Side-chain swaps in a minibinder against a DUF4240 protein

A proline at the start of a helix was the landmark of this site on the target, a DUF4240 domain-containing protein from Actinomycetes. Around it lay a mixture of arginines and acidic residues. Every structure and binding outcome described here was computed, and none was measured.

Target sequence: MTEDEMDELNERRHREEVWAGICAAFESRVRPAVPITFGDRPTAEDVENVLAGKDWQAVTSSDLLRIRLDVNSLKPEAFWYYFRAFAYHALLVEECSADDPGGWMVAALTPLEGNNSSRFRERIEALSARERASVGRFVRWYDGETYIANRDRVLEFWLP

Starting binder, 93 residues: SEEAARLSEYGRKAFPKLLERAKKVGLPEALSEDQVEELAREVVVDFLMSMHVLDFEEAKAHAAKVLADPGFRPTFDALKAQGLETFEEVKRQ

Computed backbone of the complex, before any changes:
């Protein structure tokens, strides 16, 4: 086994460990009641149409590509339920047709400077400590893969 | 700039949706300069709601600061041009 093959195996094992942690932490989350978005901007309709009534396991790369940054239109319960779809596609789907589901999610997890977002606070308040720890491991993994905008602020928030 | 690229990409999605809604009520023959500016401003607000997990009032306040920055003007002018181009496409359909 070449050094490159060993590195790929270790990286895959790490991604699988991060994913297993997310599955365990979020296992009790149930599909949210509709409407799943706040409904207060034009792109929320796409998110509602793509995701409402769909189990997170059935979310495709194409669905995620249609959503992208509009994931922030989701109410807290829906955001965390569907977090698993973004994480799965970021961690385990190799040639994912969605461009960067990990990056869209890390952007959504980035606190605004000065902590002035009431919706971000409500989203965070919906997390248990176990769930928060698993999200922190996802953020750490993504940081190891590529550049994160506002890296210090993101890491300080999720990995204190 | 990466932020300008993200805004342009967002506008590609948002402008058609805003303009298709307006089309259902009736589109004007042409957009005035004030109408183009208002359309582009609405997209900036919506983009900020997407990027920063803001409600509408928070996003409007943030947009006011961003739009007051002279360094943002070229990006905003490009966004206005994008909005006008999309208007002509939607009107033609």
């Amino acid at each position: 086994m070449t050094e490159d093959e060993m590195d790929e195996l270790n990286e895959r094992r790490h991604r699988e460990e991060v994913w297993a942690g997310i599955c365990a932490a979020f296992e009790s989350r149930v599909r949210p009641a509709v409407p799943i978005t706040f409904g207060d901007r034009p792109t929320a309709e796409d998110v509602e149409n793509v995701l409402a009534g769909k189990d997170w396991q059935a979310v495709t790369s194409s669905d995620l590509l249609r959503i992208r940054l509009d994931v922030n239109s989701l109410k807290p319960e829906a955001f965390w339920y569907y977090f698993r779809a973004f994480a799965y596609h970021a961690l385990l789907v190799e040639e994912c047709s969605a461009d960067d589901p990990g990056g869209w999610m890390v952007a959504a997890l980035t606190p605004l400077e000065g902590n002035n977002s009431s919706r971000f606070r409500e989203r965070i308040e919906a997390l248990s400590a176990r769930e928060r720890a698993s999200v922190g491991r996802f953020v750490r993994w993504y940081d190891g893969e590529t550049y994160i905008a506002n890296r210090d602020r993101v890491l300080e928030f999720w990995l204190p | 700039s990466e932020e300008a690229a993200r805004l342009s990409e967002y506008g590609r999605k948002a402008f058609p949706k805003l303009l298709e809604r307006a089309k259902k009520v009736g589109l004007p023959e042409a957009l005035s300069e004030d109408q183009v500016e208002e359309l582009a401003r609405e997209v900036v607000v919506d983009f900020l709601m997407s990027m920063h997990v803001l409600d509408f009032e928070e996003a409007k306040a943030h947009a006011a600061k961003v739009l007051a920055d002279p360094g943002f003007r070229p990006t905003f002018d490009a966004l206005k041009a994008q909005g006008l181009e999309t208007f002509e496409e939607v009107k033609r359909q």

The binder's first two helices met that proline, P42, and also reached the target's stretch from R66 to N72. The following loop and third helix lay against the region around target S117. Each variant was made from the best design up to that point, the current lead, and compared with it.

The first swap was V53E, in the binder's loop. The valine rested against target N72, R119, F120 and R123, and its backbone hydrogen-bonded to S117. Predicted affinity decreased. The variant could not be placed reliably on the target, so no contacts explained the result. The nearby arginines might seem to invite an acid, but glutamate may have been too long or too costly to remove from water.

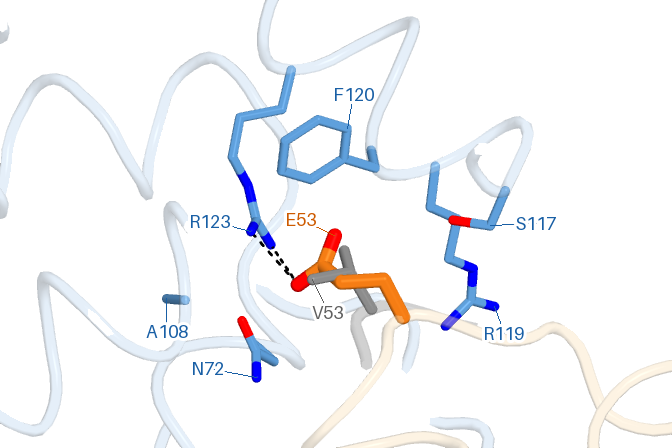
V53E near target N72, R119, F120 and R123, with the old side chain gray, the new one orange and target residues blue. The close-ups each come from a single predicted structure, whose polar contacts are dashed; only those that persist from model to model count as bonds in the text.

F56E replaced a third-helix phenylalanine that only grazed target D40. The swap was predicted to be tolerated, with no real gain, and the current lead stayed. The glutamate made no lasting contact with the target, suggesting that this position contributed little to the interface.

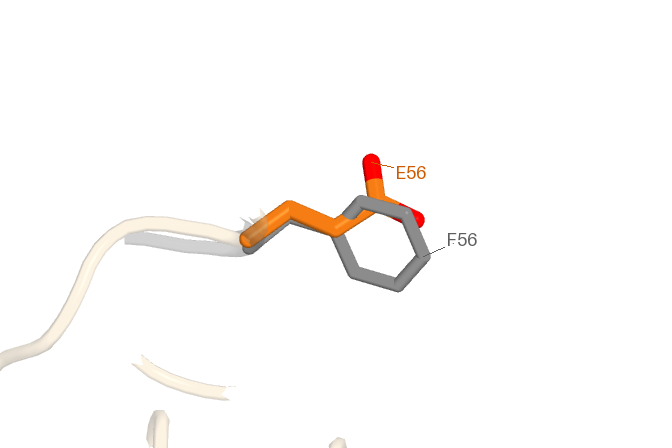
F56E, with no target residue close enough to be drawn.

V53A shortened the loop valine that lay among target N72, R119, F120 and R123. This variant was a far better predicted binder and became the current lead. Alanine kept the contact with N72 and the backbone hydrogen bond to S117, while binder H62 now met target L112. Although the residue itself touched less of the target, its smaller size probably let the surrounding binder settle more comfortably.

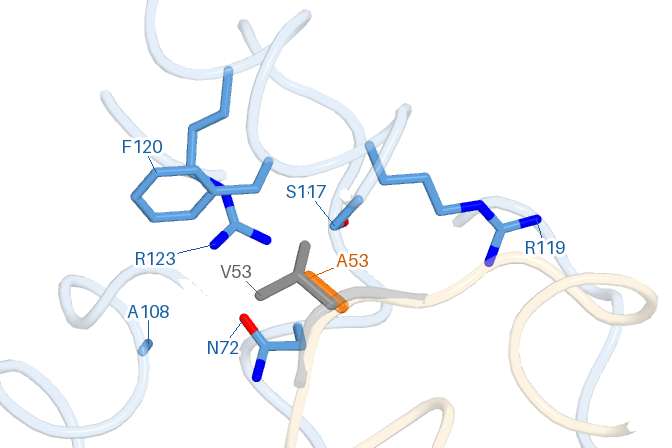
V53A among target N72, S117, R119, F120 and R123.

In the first helix, R21K exchanged an arginine lying against target P42 for another positive residue. Predicted affinity was essentially unchanged, and the swap was not kept. Lysine had no steady hold on the target, so the arginine's contact was probably dispensable.

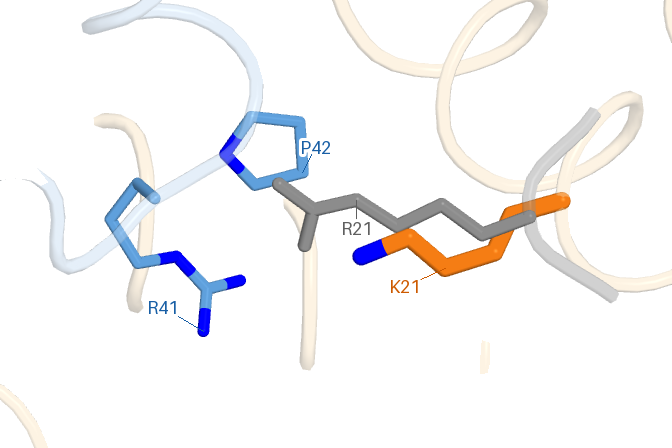
R21K beside target R41 and P42.

A14Y put a large ring in place of a first-helix alanine that just brushed target T43. By the model, the variant was about as likely to bind as the current lead, which was retained. Tyrosine leaned on target P42 and T43, but binder Y10 lost its hydrogen bond to T43 and binder K13 its contact there. The new packing seemed merely to offset what it displaced.

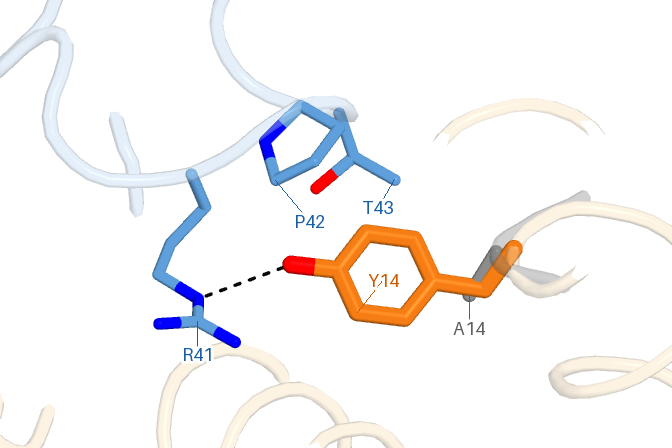
A14Y beside target R41, P42 and T43.

D46K reversed the charge of a second-helix aspartate that touched target R41. It was predicted to stabilize the complex greatly and joined V53A in the current lead. Lysine lay along target R41 and P42 and hydrogen-bonded to the backbone of D40. Binder M49 gained contact with D40 and a backbone hydrogen bond to R41, and binder R6 reached target W104, although binder S50 lost its bond to the backbone of target L69. Longer reach and the removal of an acid near D40 could both have helped.

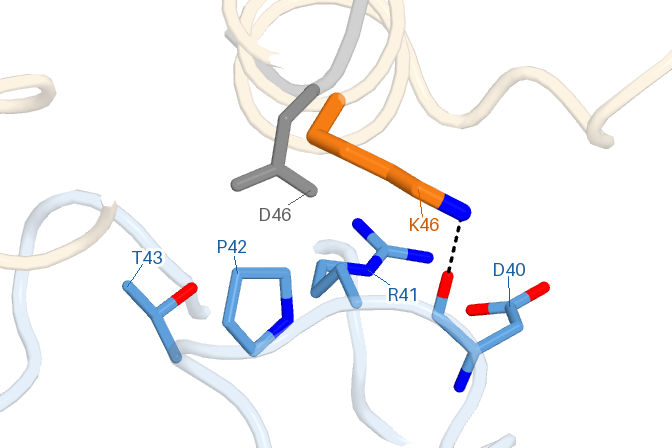
D46K with target D40, R41, P42 and T43.

K13R/A14E altered neighbors in the first helix. K13 touched target T43, hydrogen-bonded to the backbone of R66 and formed a salt bridge with D70, while A14 skimmed P42 and T43. The pair was predicted to be severely damaging. Arginine kept only the salt bridge, and glutamate met P42. Binder R6 gained target L69, but binder E9, K17 and L18 each lost packing. The helix may have shifted, through either swap or both.

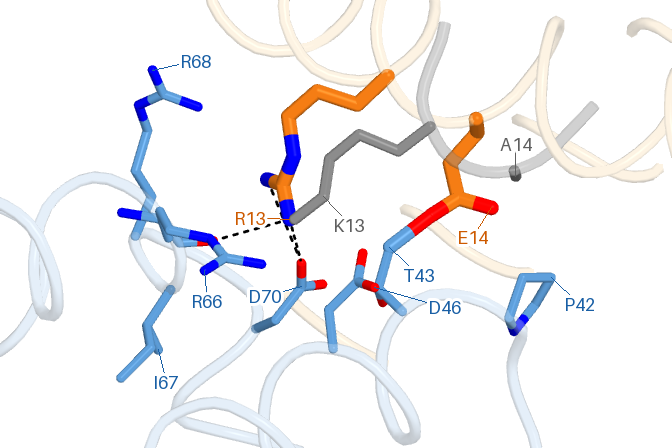
K13R/A14E near target P42, T43, R66 and D70.

M49D changed a second-helix methionine that lay across target D40 and R41, with a backbone hydrogen bond to the latter. Predicted affinity decreased sharply, and no dependable arrangement of the complex emerged. Plausibly, aspartate both removed a flexible nonpolar surface and brought a negative charge too near target D40.

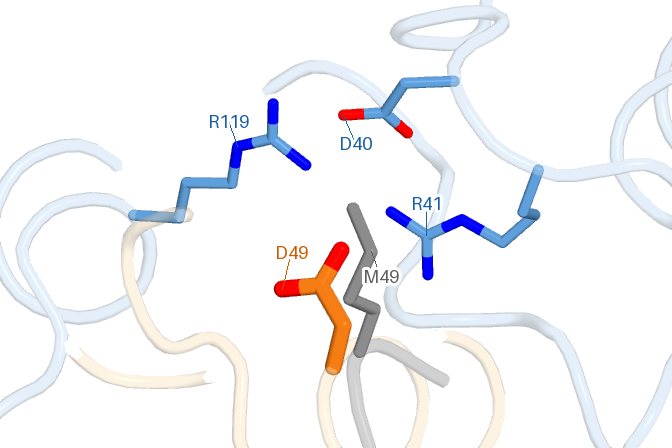
M49D laid onto the earlier design's pose, near target D40, R41 and R119.

A53E placed glutamate in the loop, where alanine now touched target N72 and F120 and bonded through its backbone to S117. The variant was far less likely to bind, by the model, and its position on the target was unresolved. As with V53E, a long charged side chain appeared not to fit here.

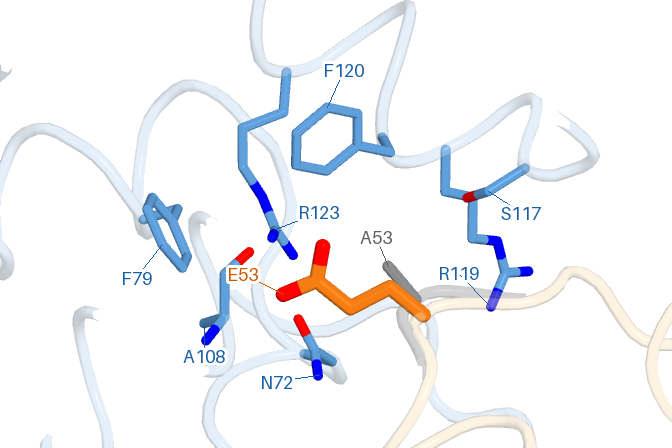
A53E laid onto the earlier design's pose, among target N72, S117, R119, F120 and R123.

E9D/A14E shortened the first-helix glutamate that paired with target R68 and touched L69, and replaced the alanine at the edge of P42 and T43. The result was a much poorer predicted binder. Binder D9 made no stable contact, while E14 met target P42. Binder K46 and M49 lost their hydrogen bonds, and R6 left target W104. Aspartate may have been too short to reach R68, but A14E, shared with an earlier unfavorable pair, was also suspect.

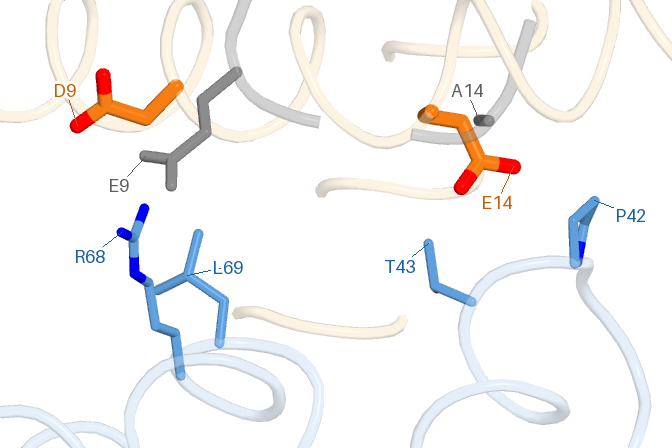
E9D/A14E with target P42, T43, R68 and L69.

K46Y/F87Y introduced two tyrosines. Binder K46 had contacted target R41, P42 and the backbone of D40, whereas F87, in the fourth helix, had no steady target contact. The pair was predicted to be advantageous and was carried into the current lead. Y46 still covered R41 and P42, though the bond to D40 disappeared and binder K13 left target T43. Y87 stayed out of contact. An aromatic ring suits the flat surfaces of arginine and proline, which offered one explanation, but neither swap was tested alone.

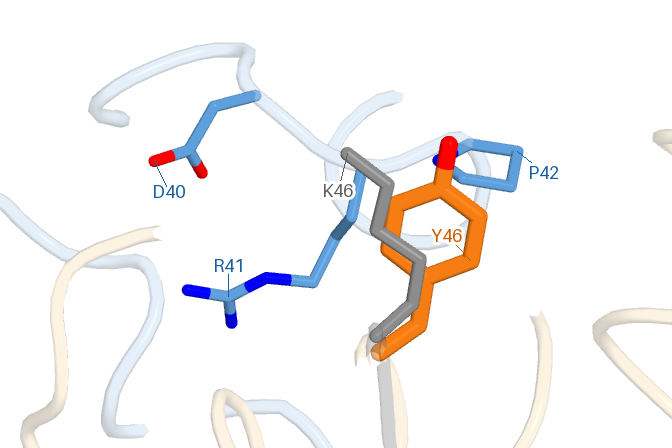
K46Y beside target D40, R41 and P42.

E58R reversed the charge of a third-helix glutamate that touched target S117 and hydrogen-bonded to both the backbone and side chain of S118. The swap was predicted to destabilize the complex. Arginine found no lasting partner, and binder R6 and M51 lost contact with target W104, M51 also with L69. A carboxylate can accept hydrogen bonds from a backbone amide and a hydroxyl, a role that arginine presumably could not fill.

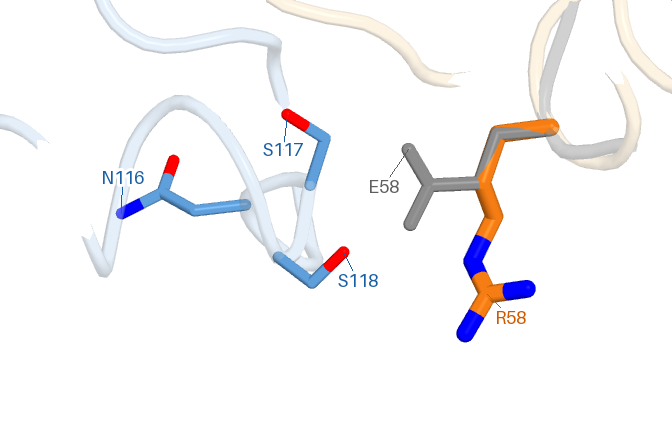
E58R beside target N116, S117 and S118.

A14M/K17R enlarged two first-helix residues. The alanine scarcely reached target T43, while the lysine lay on P42 and T43 and formed salt bridges with target E45 and D46. This was a poorer predicted binder. Methionine covered P42 and T43, but arginine lost T43 and the bridge to E45, and binder Y10 lost its packing against T43. Crowding or poorer charge pairing could each have been responsible.

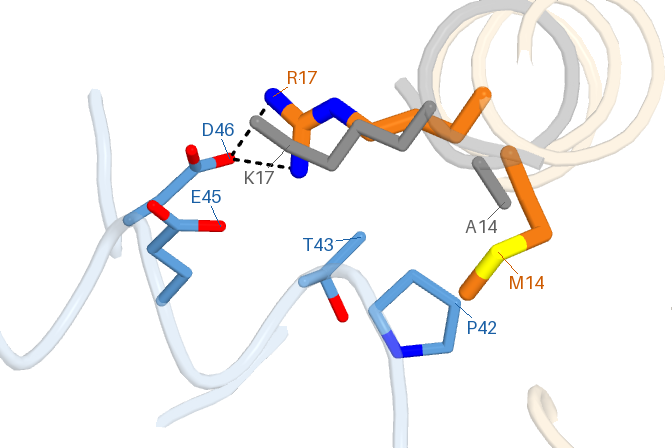
A14M/K17R with target P42, T43, E45 and D46.

S50W replaced a second-helix serine that hydrogen-bonded to target D70 and, through its backbone, to N72. Predicted affinity decreased. Tryptophan kept the backbone bond and pressed against target L69 and D70, but gave up the hydrogen bond to D70. Binder L54 gained a backbone bond to target R119, while binder E9, K17 and M51 lost contacts. The bulky ring apparently disturbed more than it added.

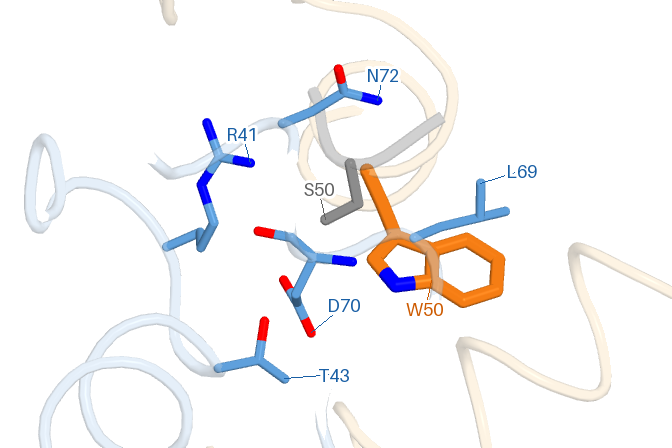
S50W near target L69, D70 and N72.

E9K/A53I changed both the glutamate paired with target R68 and the loop alanine beside target N72 and F120. Together they were predicted to be highly damaging. Lysine put a positive charge close to R68. Isoleucine reached target R119 and R123, much as valine had, while binder L54 lost target S117 and binder D55 its hydrogen bond to S118. Repulsion and loop crowding were both plausible, and their shares could not be separated.

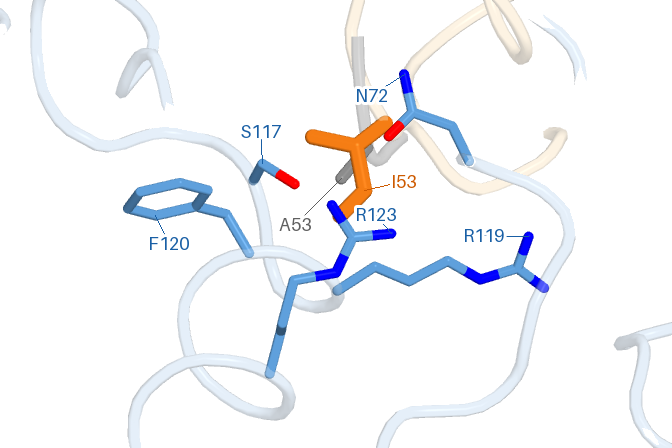
A53I among target N72, S117, R119, F120 and R123.

Y10T/K13P changed a first-helix tyrosine that hydrogen-bonded to target T43 and touched L69, along with the lysine that engaged target R66 and D70. By the model, binding became much less likely. Threonine had no consistent contact, and proline only rested on T43. The polar links of both old residues were gone, and proline, lacking a backbone amide hydrogen, may also have distorted the helix.

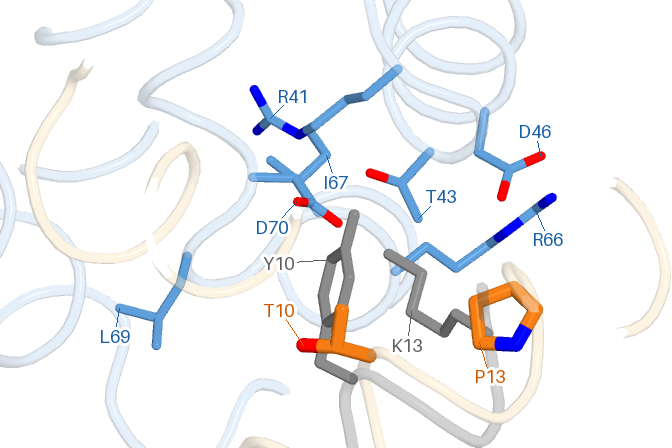
Y10T/K13P near target T43, R66, L69 and D70.

A53D put a short acid in place of the loop alanine next to target N72, F120 and S117. It was predicted to destabilize the complex strongly. Aspartate kept those contacts and even formed a salt bridge with target R123, but binder D55 lost its hold on target S118 and R119, and binder M51 left W104. The bridge probably could not repay the cost of confining a charge and disturbing the loop.

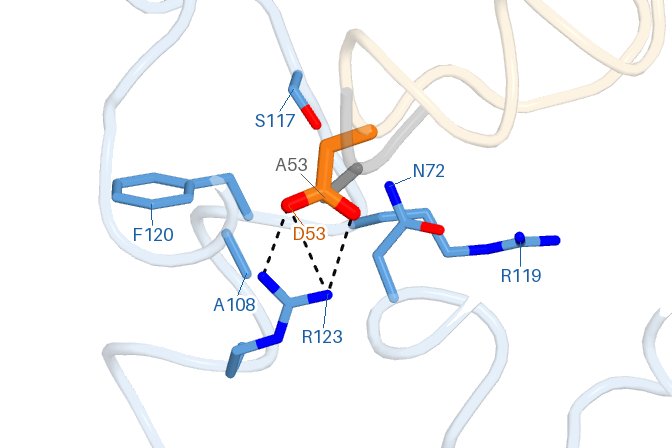
A53D among target N72, S117, R119, F120 and R123.

E58K substituted lysine for the third-helix glutamate that touched target S117 and hydrogen-bonded to S118. Predicted affinity decreased steeply. Lysine made only glancing contact with target N116, S117 and S118, and binder R6 and M51 lost the same packing as with E58R. Both results suggested that this position needed a hydrogen-bond acceptor.

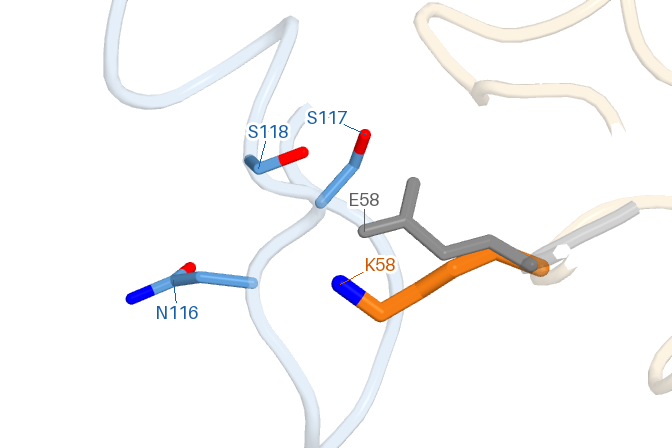
E58K beside target N116, S117 and S118.

The best design overall was the one produced by K46Y/F87Y, which differed from the start by D46Y/V53A/F87Y. It was a far better predicted binder than the starting design, and its interface was modelled with confidence.

Final sequence: SEEAARLSEYGRKAFPKLLERAKKVGLPEALSEDQVEELAREVVVYFLMSMHALDFEEAKAHAAKVLADPGFRPTFDALKAQGLETYEEVKRQ

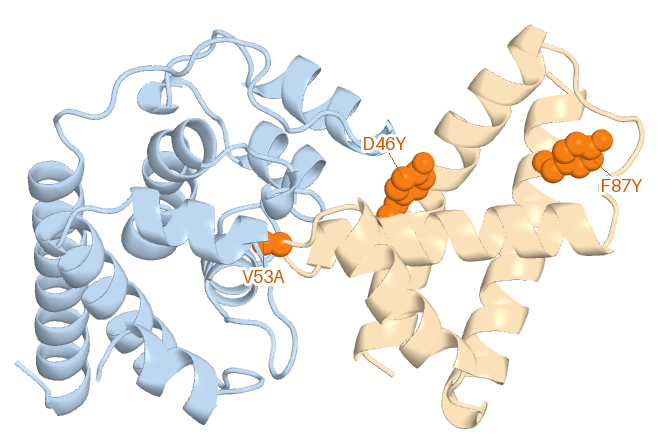
The whole final complex, with the target pale blue, the binder pale orange and the side chains changed by D46Y/V53A/F87Y as orange spheres.

The predictions favored a small side chain at binder position 53, against target N72 and F120. Alanine did much better there than valine or either acid, despite the neighboring arginines. At binder position 46, they favored a side chain able to cover target R41 and P42. Lysine far outdid aspartate, and tyrosine, tested only alongside F87Y, suggested that a positive charge was not essential.

They also favored keeping binder M49 against target D40 and R41, a small hydrogen-bonding S50 near target D70, and E58 as an acceptor for target S118. In the binder's first helix, the preferred set was E9 facing target R68, Y10 on T43, and K13 and K17 facing the target's acids, though that evidence came only from paired swaps. Binder positions 21 and 56 tolerated the changes tried, and enlarging position 14 brought no predicted gain. The things to avoid, by the model, were acids at binder positions 49 and 53, positive charge at 58, and bulk at 50 or 53 that added contacts at the expense of existing ones.